Side-chain substitutions in a minibinder against a Catalinimonas protein

The target is a nucleotidyltransferase domain-containing protein from Catalinimonas.

Target sequence: MKIHNNIPQQVKEAVLALDSEAEVVLFGSQARGDSHEESDWDFLIISDKLAQKEEKRRLRSVLLDMELQDEVIISQIVMTPNEWKRSTGMPLYEEITNEGQWV

Starting binder sequence: MKSERELFEEELEEEAPDGSDPRNYRANIREMAEALSEYARRRGREVDPERSARFLRRLARRYPDEPDEIAEDIEEKVRRNQ

The predicted pose of the binder on its target:
């Protein structure tokens, strides 16, 4: 039973329940601290398992529960560890590396 | 003053995604709006219907490649949580 609105912690718990090896990174305006009331919650999820089509769909369904409960938008990007490493030098990689918060 | 459901239906019925049959899209969105209104009512009523309508519109458009799947997922979750 959960009765609080700590979105990063809830997302981490939900993700790890599906893949205990996953890493979860908050980025975007919520990580920078310049968000507003309707700002998205942006997460990168690094996981070989959850990058698979069927598991990615399961993750989306779990996160939708949180979105409906708190009326927030949770935006997730799922990459394998190799995809993440290959993204070196791209704008998203730089944003997450500079401003991301490992949850 | 229009309810968040009426605002949601009005906005989404005018902007069906490319490749979707507009009548099927609107019917799915209408079912989703009914389910979400009941879900919101059970959680306590929001005091800002326009904010809730914006949330629902953003949620429905969040997955532009899977709009019908999102509507079905929302409807299923509402039924399970009743």
């Amino acid at each position: 039973m959960k009765i609080h609105n700590n979105i990063p912690q809830q997302v981490k718990e939900a993700v790890l329940a599906l893949d205990s090896e996953a890493e979860v990174v908050l980025f975007g305006s919520q990580a920078r601290g310049d968000s507003h009331e309707e700002s998205d919650w942006d997460f990168l999820i690094i996981s070989d398992k959850l990058a698979q089509k069927e598991e990615k769909r399961r993750l989306r369904s779990v996160l939708l529960d949180m979105e409906l409960q708190d009326e927030v938008i949770i935006s997730q990007i799922v990459m394998t560890p190799n995809e993440w490493k290959r993204s070196t030098g791209m704008p998203l990689y730089e944003e997450i590396t500079n401003e991301g918060q490992w949850v | 003053m229009k309810s968040e459901r009426e605002l949601f239906e009005e906005e989404l019925e005018e902007e069906a995604p490319d490749g979707s049959d507009p009548r099927n899209y609107r019917a799915n969105i209408r079912e989703m709006a009914e389910a979400l209104s009941e879900y919101a009512r059970r959680r306590g009523r929001e005091v800002d219907p326009e904010r809730s309508a914006r949330f629902l519109r953003r949620l429905a458009r969040r997955y532009p490649d899977e709009p019908d799947e999102i509507a079905e997922d929302i409807e299923e979750k509402v039924r399970r949580n009743q």

All the structures and outcomes that follow come from computational prediction, and none is measured.

Step 1. We change alanine 35 to leucine and alanine 40 to lysine, both in the binder's second helix. Ala35 has no lasting contact with the target, and Ala40 only grazes the target's Glu71. The pair comes out ahead in the prediction and becomes the running best. Lys40 forms a salt bridge with Glu71, while Leu35 stays out of contact. Pairing opposite charges is a plausible source of the gain, but neither substitution is tested alone.

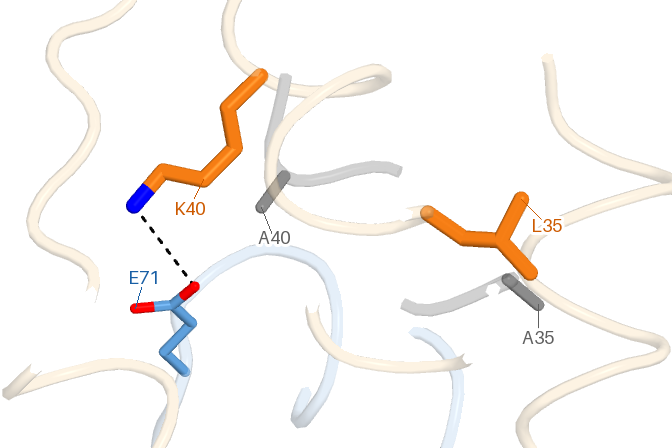
Alanine 35 to leucine and alanine 40 to lysine near the target's Glu71, with old side chains in gray, new ones in orange and target residues in blue. Throughout, dashed lines are the polar contacts of just the one model drawn; the discussion ignores those that don't recur across predictions.

Step 2. In the binder's third helix, we take leucine 59 to glutamate. The leucine rests against Ile73, on a strand of the target. This variant ranks lower, and we keep the leucine. The prediction cannot place the new binder reliably, so we have no contacts to read. A charged group is probably a poor partner for the nonpolar isoleucine.

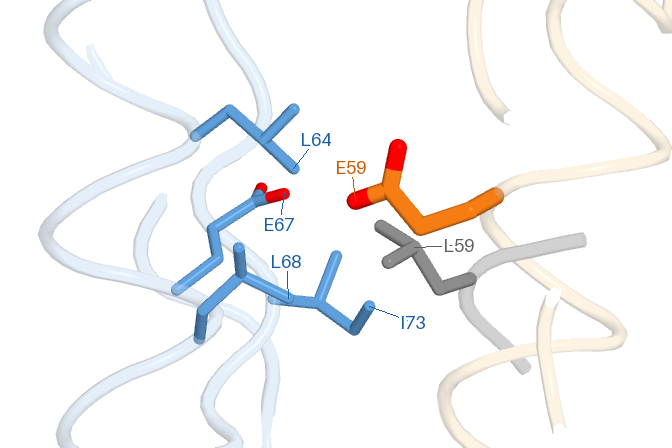
Leucine 59 to glutamate, with the target's Leu64, Glu67, Leu68 and Ile73.

Step 3. Further along that helix, we change arginine 62 to lysine. The arginine also lies against the target's Ile73. Predicted affinity is essentially unchanged, so the running best stays. Lysine keeps that contact and adds a salt bridge to the target's Glu67 and a hydrogen bond to its Ile74 backbone, while binder Lys77 loses its packing against target Ser61. Either long, positive side chain seems to serve here.

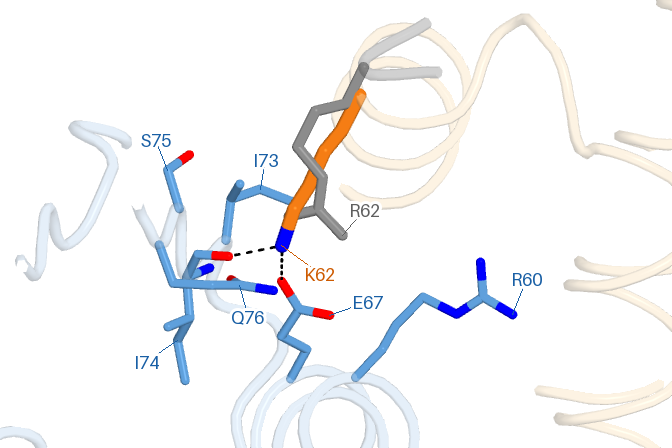
Arginine 62 to lysine, with the target's Arg60, Glu67 and Ile73 through Gln76.

Step 4. In the binder's fourth helix, we substitute isoleucine 74 to methionine. The isoleucine sits against Leu64 and Leu68 on a target helix. The two designs rank about level, and isoleucine stays. Methionine touches only Leu68, but binder Asp73 now meets Leu64. Among other shifts, binder Lys77 again loses its packing against target Ser61. Gains and losses may simply cancel.

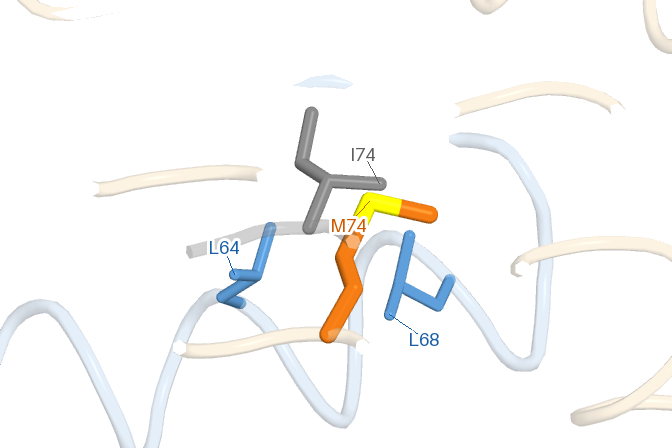
Isoleucine 74 to methionine, with the target's Leu64 and Leu68.

Step 5. Next is arginine 58 to glutamate, in the binder's third helix. The arginine lies along the target's Glu38 and Ile73 and hydrogen-bonds to the Glu38 backbone. The predicted effect is negative, and we discard the substitution. No dependable binding arrangement emerges. The likely trouble is that we remove a hydrogen-bond donor and put a negative charge beside an acidic target loop, which carries Glu37, Glu38 and Asp40.

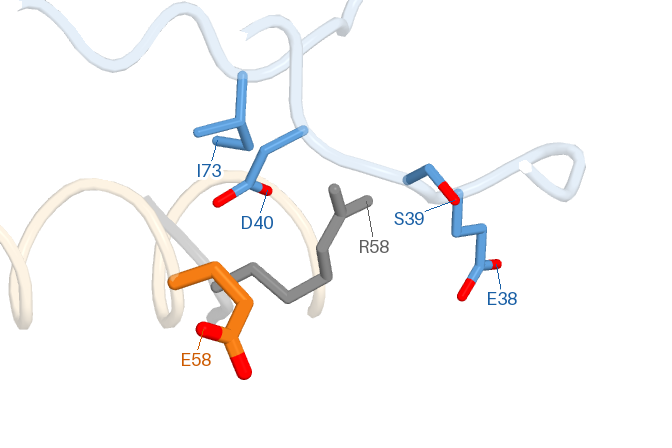
Arginine 58 to glutamate, with the target's Glu38, Ser39, Asp40 and Ile73.

Step 6. We now try binder isoleucine 74 to phenylalanine, again replacing the side chain that meets the target's Leu64 and Leu68. In silico the variant performs about as well as the running best, and it is not adopted. Like methionine, the ring touches only Leu68. Binder Asp73 picks up target Leu64 and Ser61, while binder Lys77 loses packing against that serine. The site appears to tolerate larger nonpolar groups without rewarding them.

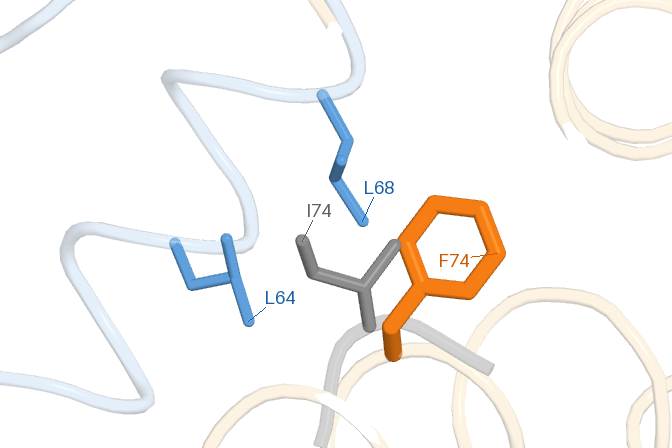
Isoleucine 74 to phenylalanine, with the target's Leu64 and Leu68.

Step 7. Early in the binder's third helix, we change serine 52 to aspartate. The serine hydrogen-bonds to the target's Glu71. This design outperforms the running best in silico and replaces it. The local contact does not explain why, since Asp52 puts one negative charge near another. Elsewhere, though, binder Arg45 gains a salt bridge to Glu71 and a hydrogen bond to the target's Leu68 backbone, and binder Asp73 pairs with target Arg60. The benefit may come from this wider rearrangement.

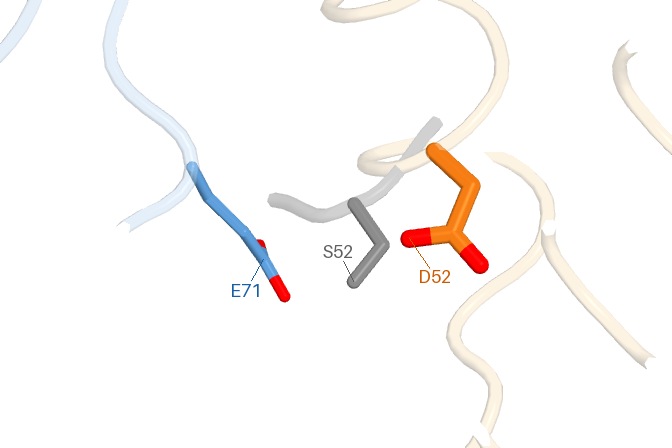
Serine 52 to aspartate, with the target's Glu71.

Step 8. We combine arginine 62 to lysine with valine 78 to alanine, in the binder's fourth helix. Arg62 now contacts the target's Asp40, Ile73 and Ser75, forming a salt bridge with Asp40, while Val78 has no regular partner on the target. Predicted affinity is higher, and we carry both forward. Lys62 forms a salt bridge with target Glu67 and hydrogen-bonds to the target's Gln76 and Ile74 backbone, and Ala78 stays clear. Binder Asp73 gains target Ser61 and Leu64, while contacts with target Arg57 disappear. Lysine alone made no difference in step 3, so the gain could reflect the alanine, the combination or the changed background.

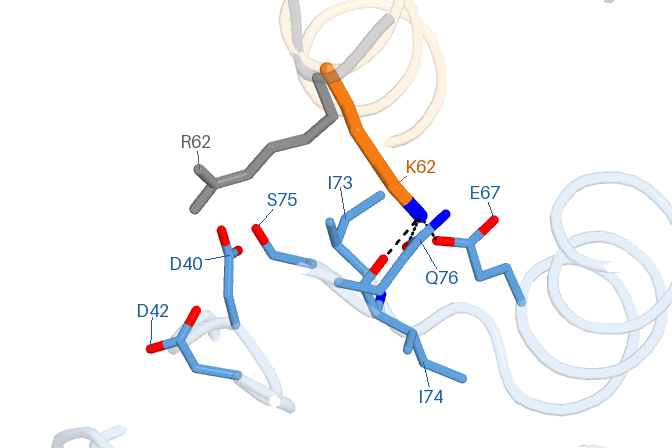
Arginine 62 to lysine, with the target's Asp40, Asp42, Glu67 and Ile73 through Gln76.

Step 9. Two substitutions go into the binder's third helix, arginine 51 to lysine and leucine 59 to tyrosine. Arg51 forms a salt bridge with the target's Glu71, and Leu59 nestles against its Leu64 and Ile73. The pair comes out far behind in the prediction and is dropped. Lys51 keeps the bridge, and Tyr59 keeps both contacts and adds target Glu67. However, binder Ile70 loses target Arg60, and binder Asp73 loses target Ser61 and Leu64. The bulky ring may push the fourth helix away, though we cannot separate its effect from the lysine's.

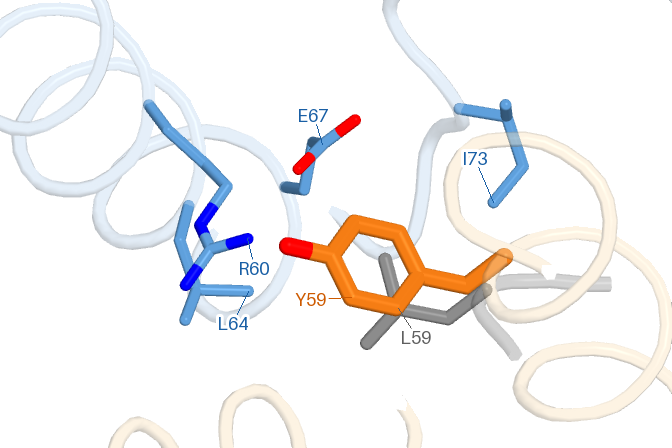
Leucine 59 to tyrosine, with the target's Arg60, Leu64, Glu67 and Ile73.

Step 10. In the loop between the binder's third and fourth helices, we take glutamate 66 to proline. The glutamate forms a salt bridge with the target's Arg60. The variant underperforms in silico, so glutamate stays. Proline holds no consistent contact with the target. Losing the charge pair is the simplest explanation, and proline's rigid ring may also constrain the loop.

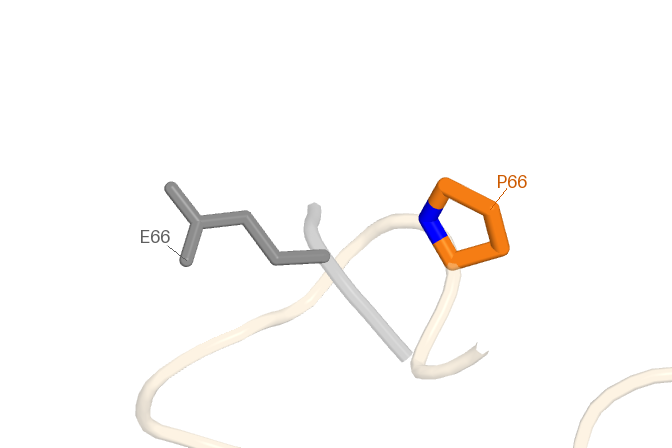
Glutamate 66 to proline, with the old binder overlaid on the new pose and no target residue near enough to draw.

Step 11. In the binder's second helix, we change tyrosine 39 to leucine. The tyrosine leans on the target's Leu68. Predicted affinity is much lower, and we keep the tyrosine. Leucine only brushes Leu68, and a new hydrogen bond from binder Tyr63 to target Gln76 does not compensate. Being nonpolar seems insufficient here, where the reach and broad face of the ring probably matter.

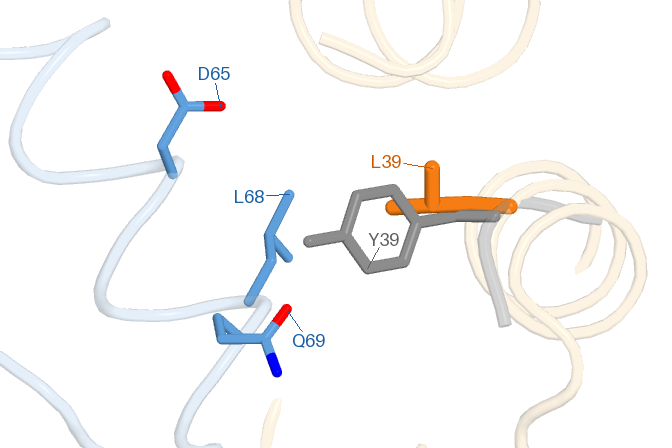
Tyrosine 39 to leucine, with the target's Asp65, Leu68 and Gln69.

Step 12. We substitute proline 64 to alanine, in the loop after the binder's third helix. The proline makes no persistent contact with the target. The predicted effect is positive, and this becomes the running best. Alanine makes no contact either, but its neighbor Tyr63 now lies against the target's Leu64 and Glu67 and hydrogen-bonds to Glu67. Binder Phe55 and Leu59 give up their contacts with Glu67 and Leu64, respectively. A freer backbone may let the tyrosine settle into a better position.

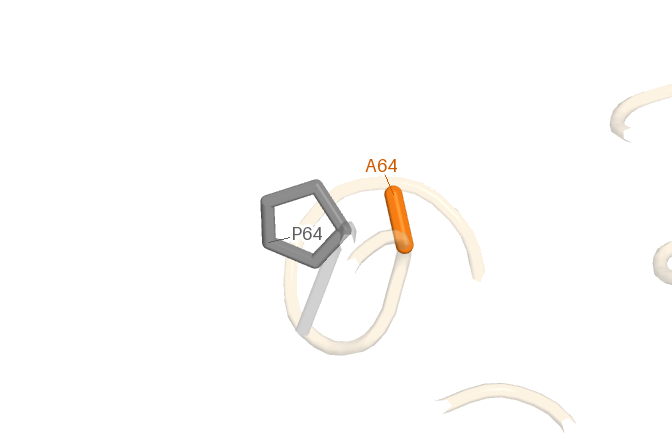
Proline 64 to alanine, with no target residue near enough to draw.

Step 13. Now we take lysine 77 to methionine, in the binder's fourth helix. The lysine hydrogen-bonds to the side chain and backbone of target Ser61, lies along target Leu64 and Asp65, and forms a salt bridge with Asp65. The variant ranks far lower and is set aside. Methionine still touches all three residues, but the hydrogen bonds and salt bridge are gone, and binder Asp73 loses Ser61 and Leu64. Since the two side chains are similar in length, the charged tip is probably what counts.

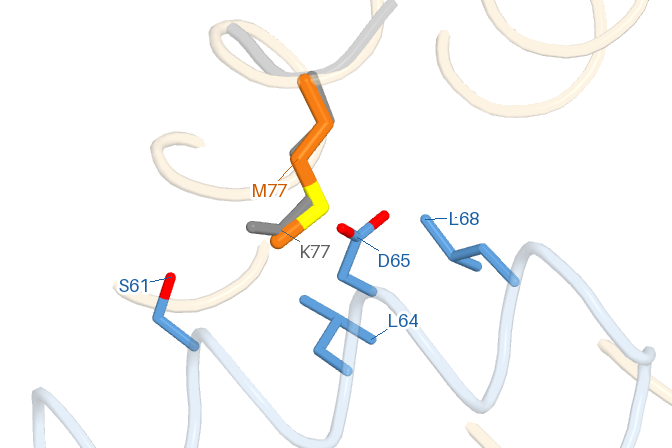
Lysine 77 to methionine, with the target's Ser61, Leu64, Asp65 and Leu68.

Step 14. We pair glutamate 66 to proline with lysine 77 to methionine. Binder Glu66 rests against and forms a salt bridge with target Arg60, and binder Lys77 engages target Ser61, Leu64 and Asp65. The combination underperforms by a wide margin in silico, and neither is kept. Pro66 still touches Arg60, but Met77 loses regular contact with the target. The binder's second helix gains contacts with target Leu68 and Glu71, while binder Arg45, Arg58 and Asp73 each lose one. Removing two salt bridges appears to let the binder shift.

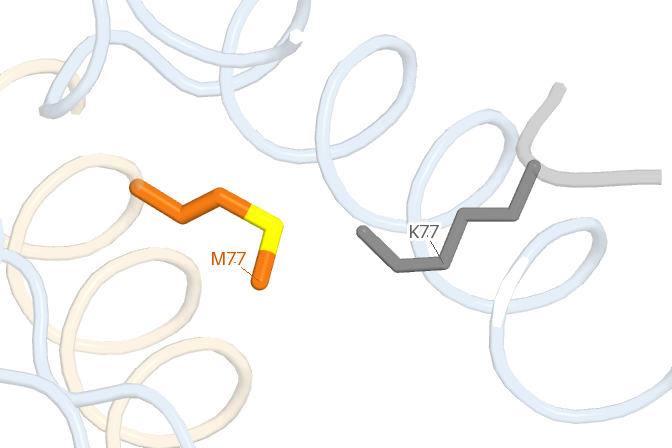
Lysine 77 to methionine, with the old binder overlaid on the new pose and no target residue near enough to draw.

Step 15. Here we change binder isoleucine 74 to valine. In the running best, the isoleucine makes only light contact with the target's Leu64 and Leu68. The predicted effect is strongly negative, so isoleucine remains. Valine just grazes Leu64, and binder Tyr63 loses its packing against target Leu64 and Glu67, although binder Leu59 and Lys77 each gain a contact. Methionine and phenylalanine, tolerated in an earlier background, both reached Leu68, so valine may be too short. Still, such light contacts hardly explain so large a drop.

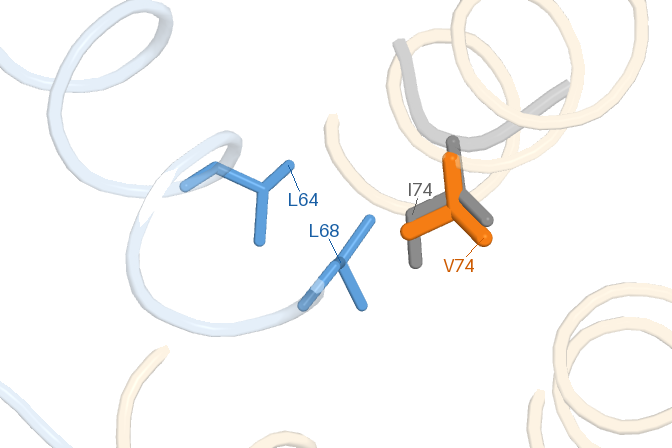
Isoleucine 74 to valine, with the target's Leu64 and Leu68.

Step 16. We try asparagine 28 to threonine, in the binder's second helix, together with lysine 77 to methionine. Asn28 has no stable target contact, whereas Lys77 holds the target's Ser61, Leu64 and Asp65. The design ranks much lower, and the running best stands. Thr28 stays off the target, and Met77 touches Leu64 and Asp65 without the polar bonds. Binder Leu35 and Tyr39 gain contacts, while binder Asp73 loses two. The result resembles step 13, so losing the lysine could account for it.

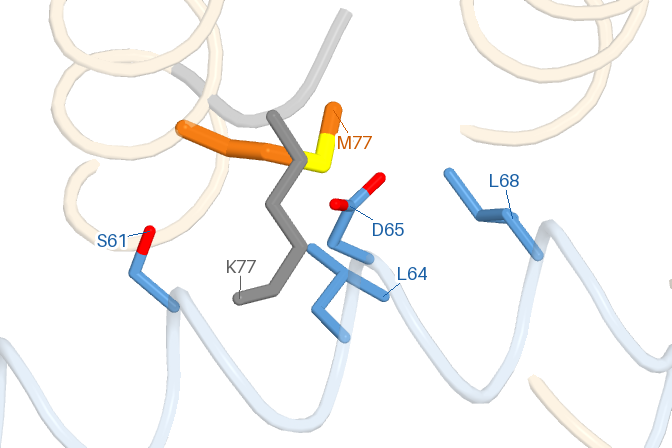
Lysine 77 to methionine, with the old binder overlaid on the new pose and the target's Ser61, Leu64, Asp65 and Leu68.

Step 17. We change arginine 23 to aspartate, in the binder's second helix, along with glutamate 66 to proline. Arg23 does not regularly touch the target, while Glu66 lies against target Arg60 and pairs with its charge. In the prediction this design falls far behind, and we discard it. Neither new residue holds a target contact, and binder Tyr63 slips off target Leu64. The missing salt bridge probably contributes. The drop exceeds that in step 10, but both the background and position 23 differ, so we cannot assign the extra loss.

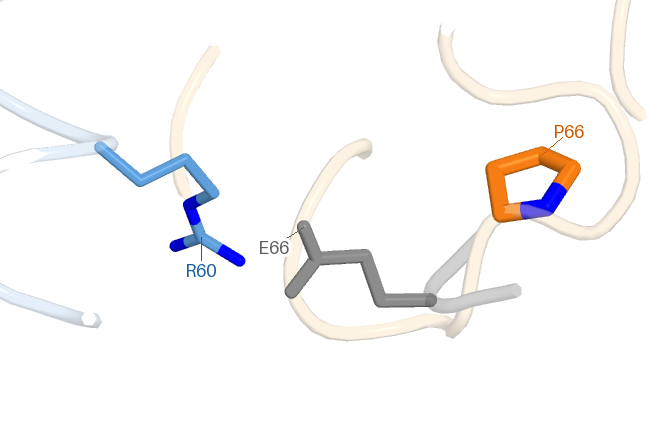
Glutamate 66 to proline, with the target's Arg60.

The best design overall is the one from step 12. It carries Leu35, Lys40, Asp52, Lys62, Ala64 and Ala78, ranks far higher than the starting binder, and has a confidently predicted interface.

Final binder sequence: MKSERELFEEELEEEAPDGSDPRNYRANIREMAELLSEYKRRRGREVDPERDARFLRRLARKYADEPDEIAEDIEEKARRNQ

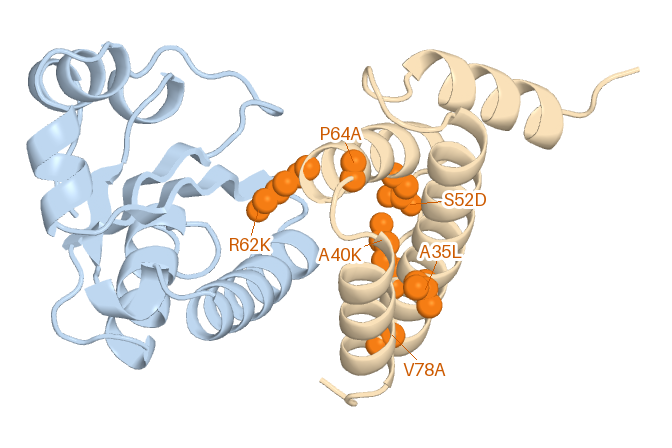
The whole final complex, with the target in pale blue, the binder in pale orange and side chains that differ from the start as orange spheres.

So what does this target want? The predictions favor nonpolar side chains over its Leu64, Leu68 and Ile73. On the binder, that means the ring of Tyr39, Phe55 and Leu59 against the target strand, Tyr63 against the target helix, and a side chain at least as large as isoleucine at position 74.

Around that patch, they favor mostly complementary charges. Binder Lys77 meets target Asp65 and Ser61, and binder Arg58 meets the acidic loop at Glu38 and Asp40, with binder Arg51 and Arg54 alongside. Binder Lys40 and Arg45 pair with target Glu71, binder Lys62 with target Glu67, and binder Glu66 and Asp73 with target Arg60. Aspartate at binder position 52 and alanine at 64 are also favored, apparently through their effects on other residues.

The predictions argue against glutamate at binder position 58 or 59, leucine at 39, valine at 74, proline at 66, and tyrosine at 59 combined with lysine at 51. Most consistently, they argue against trading the charged tip of Lys77 for methionine.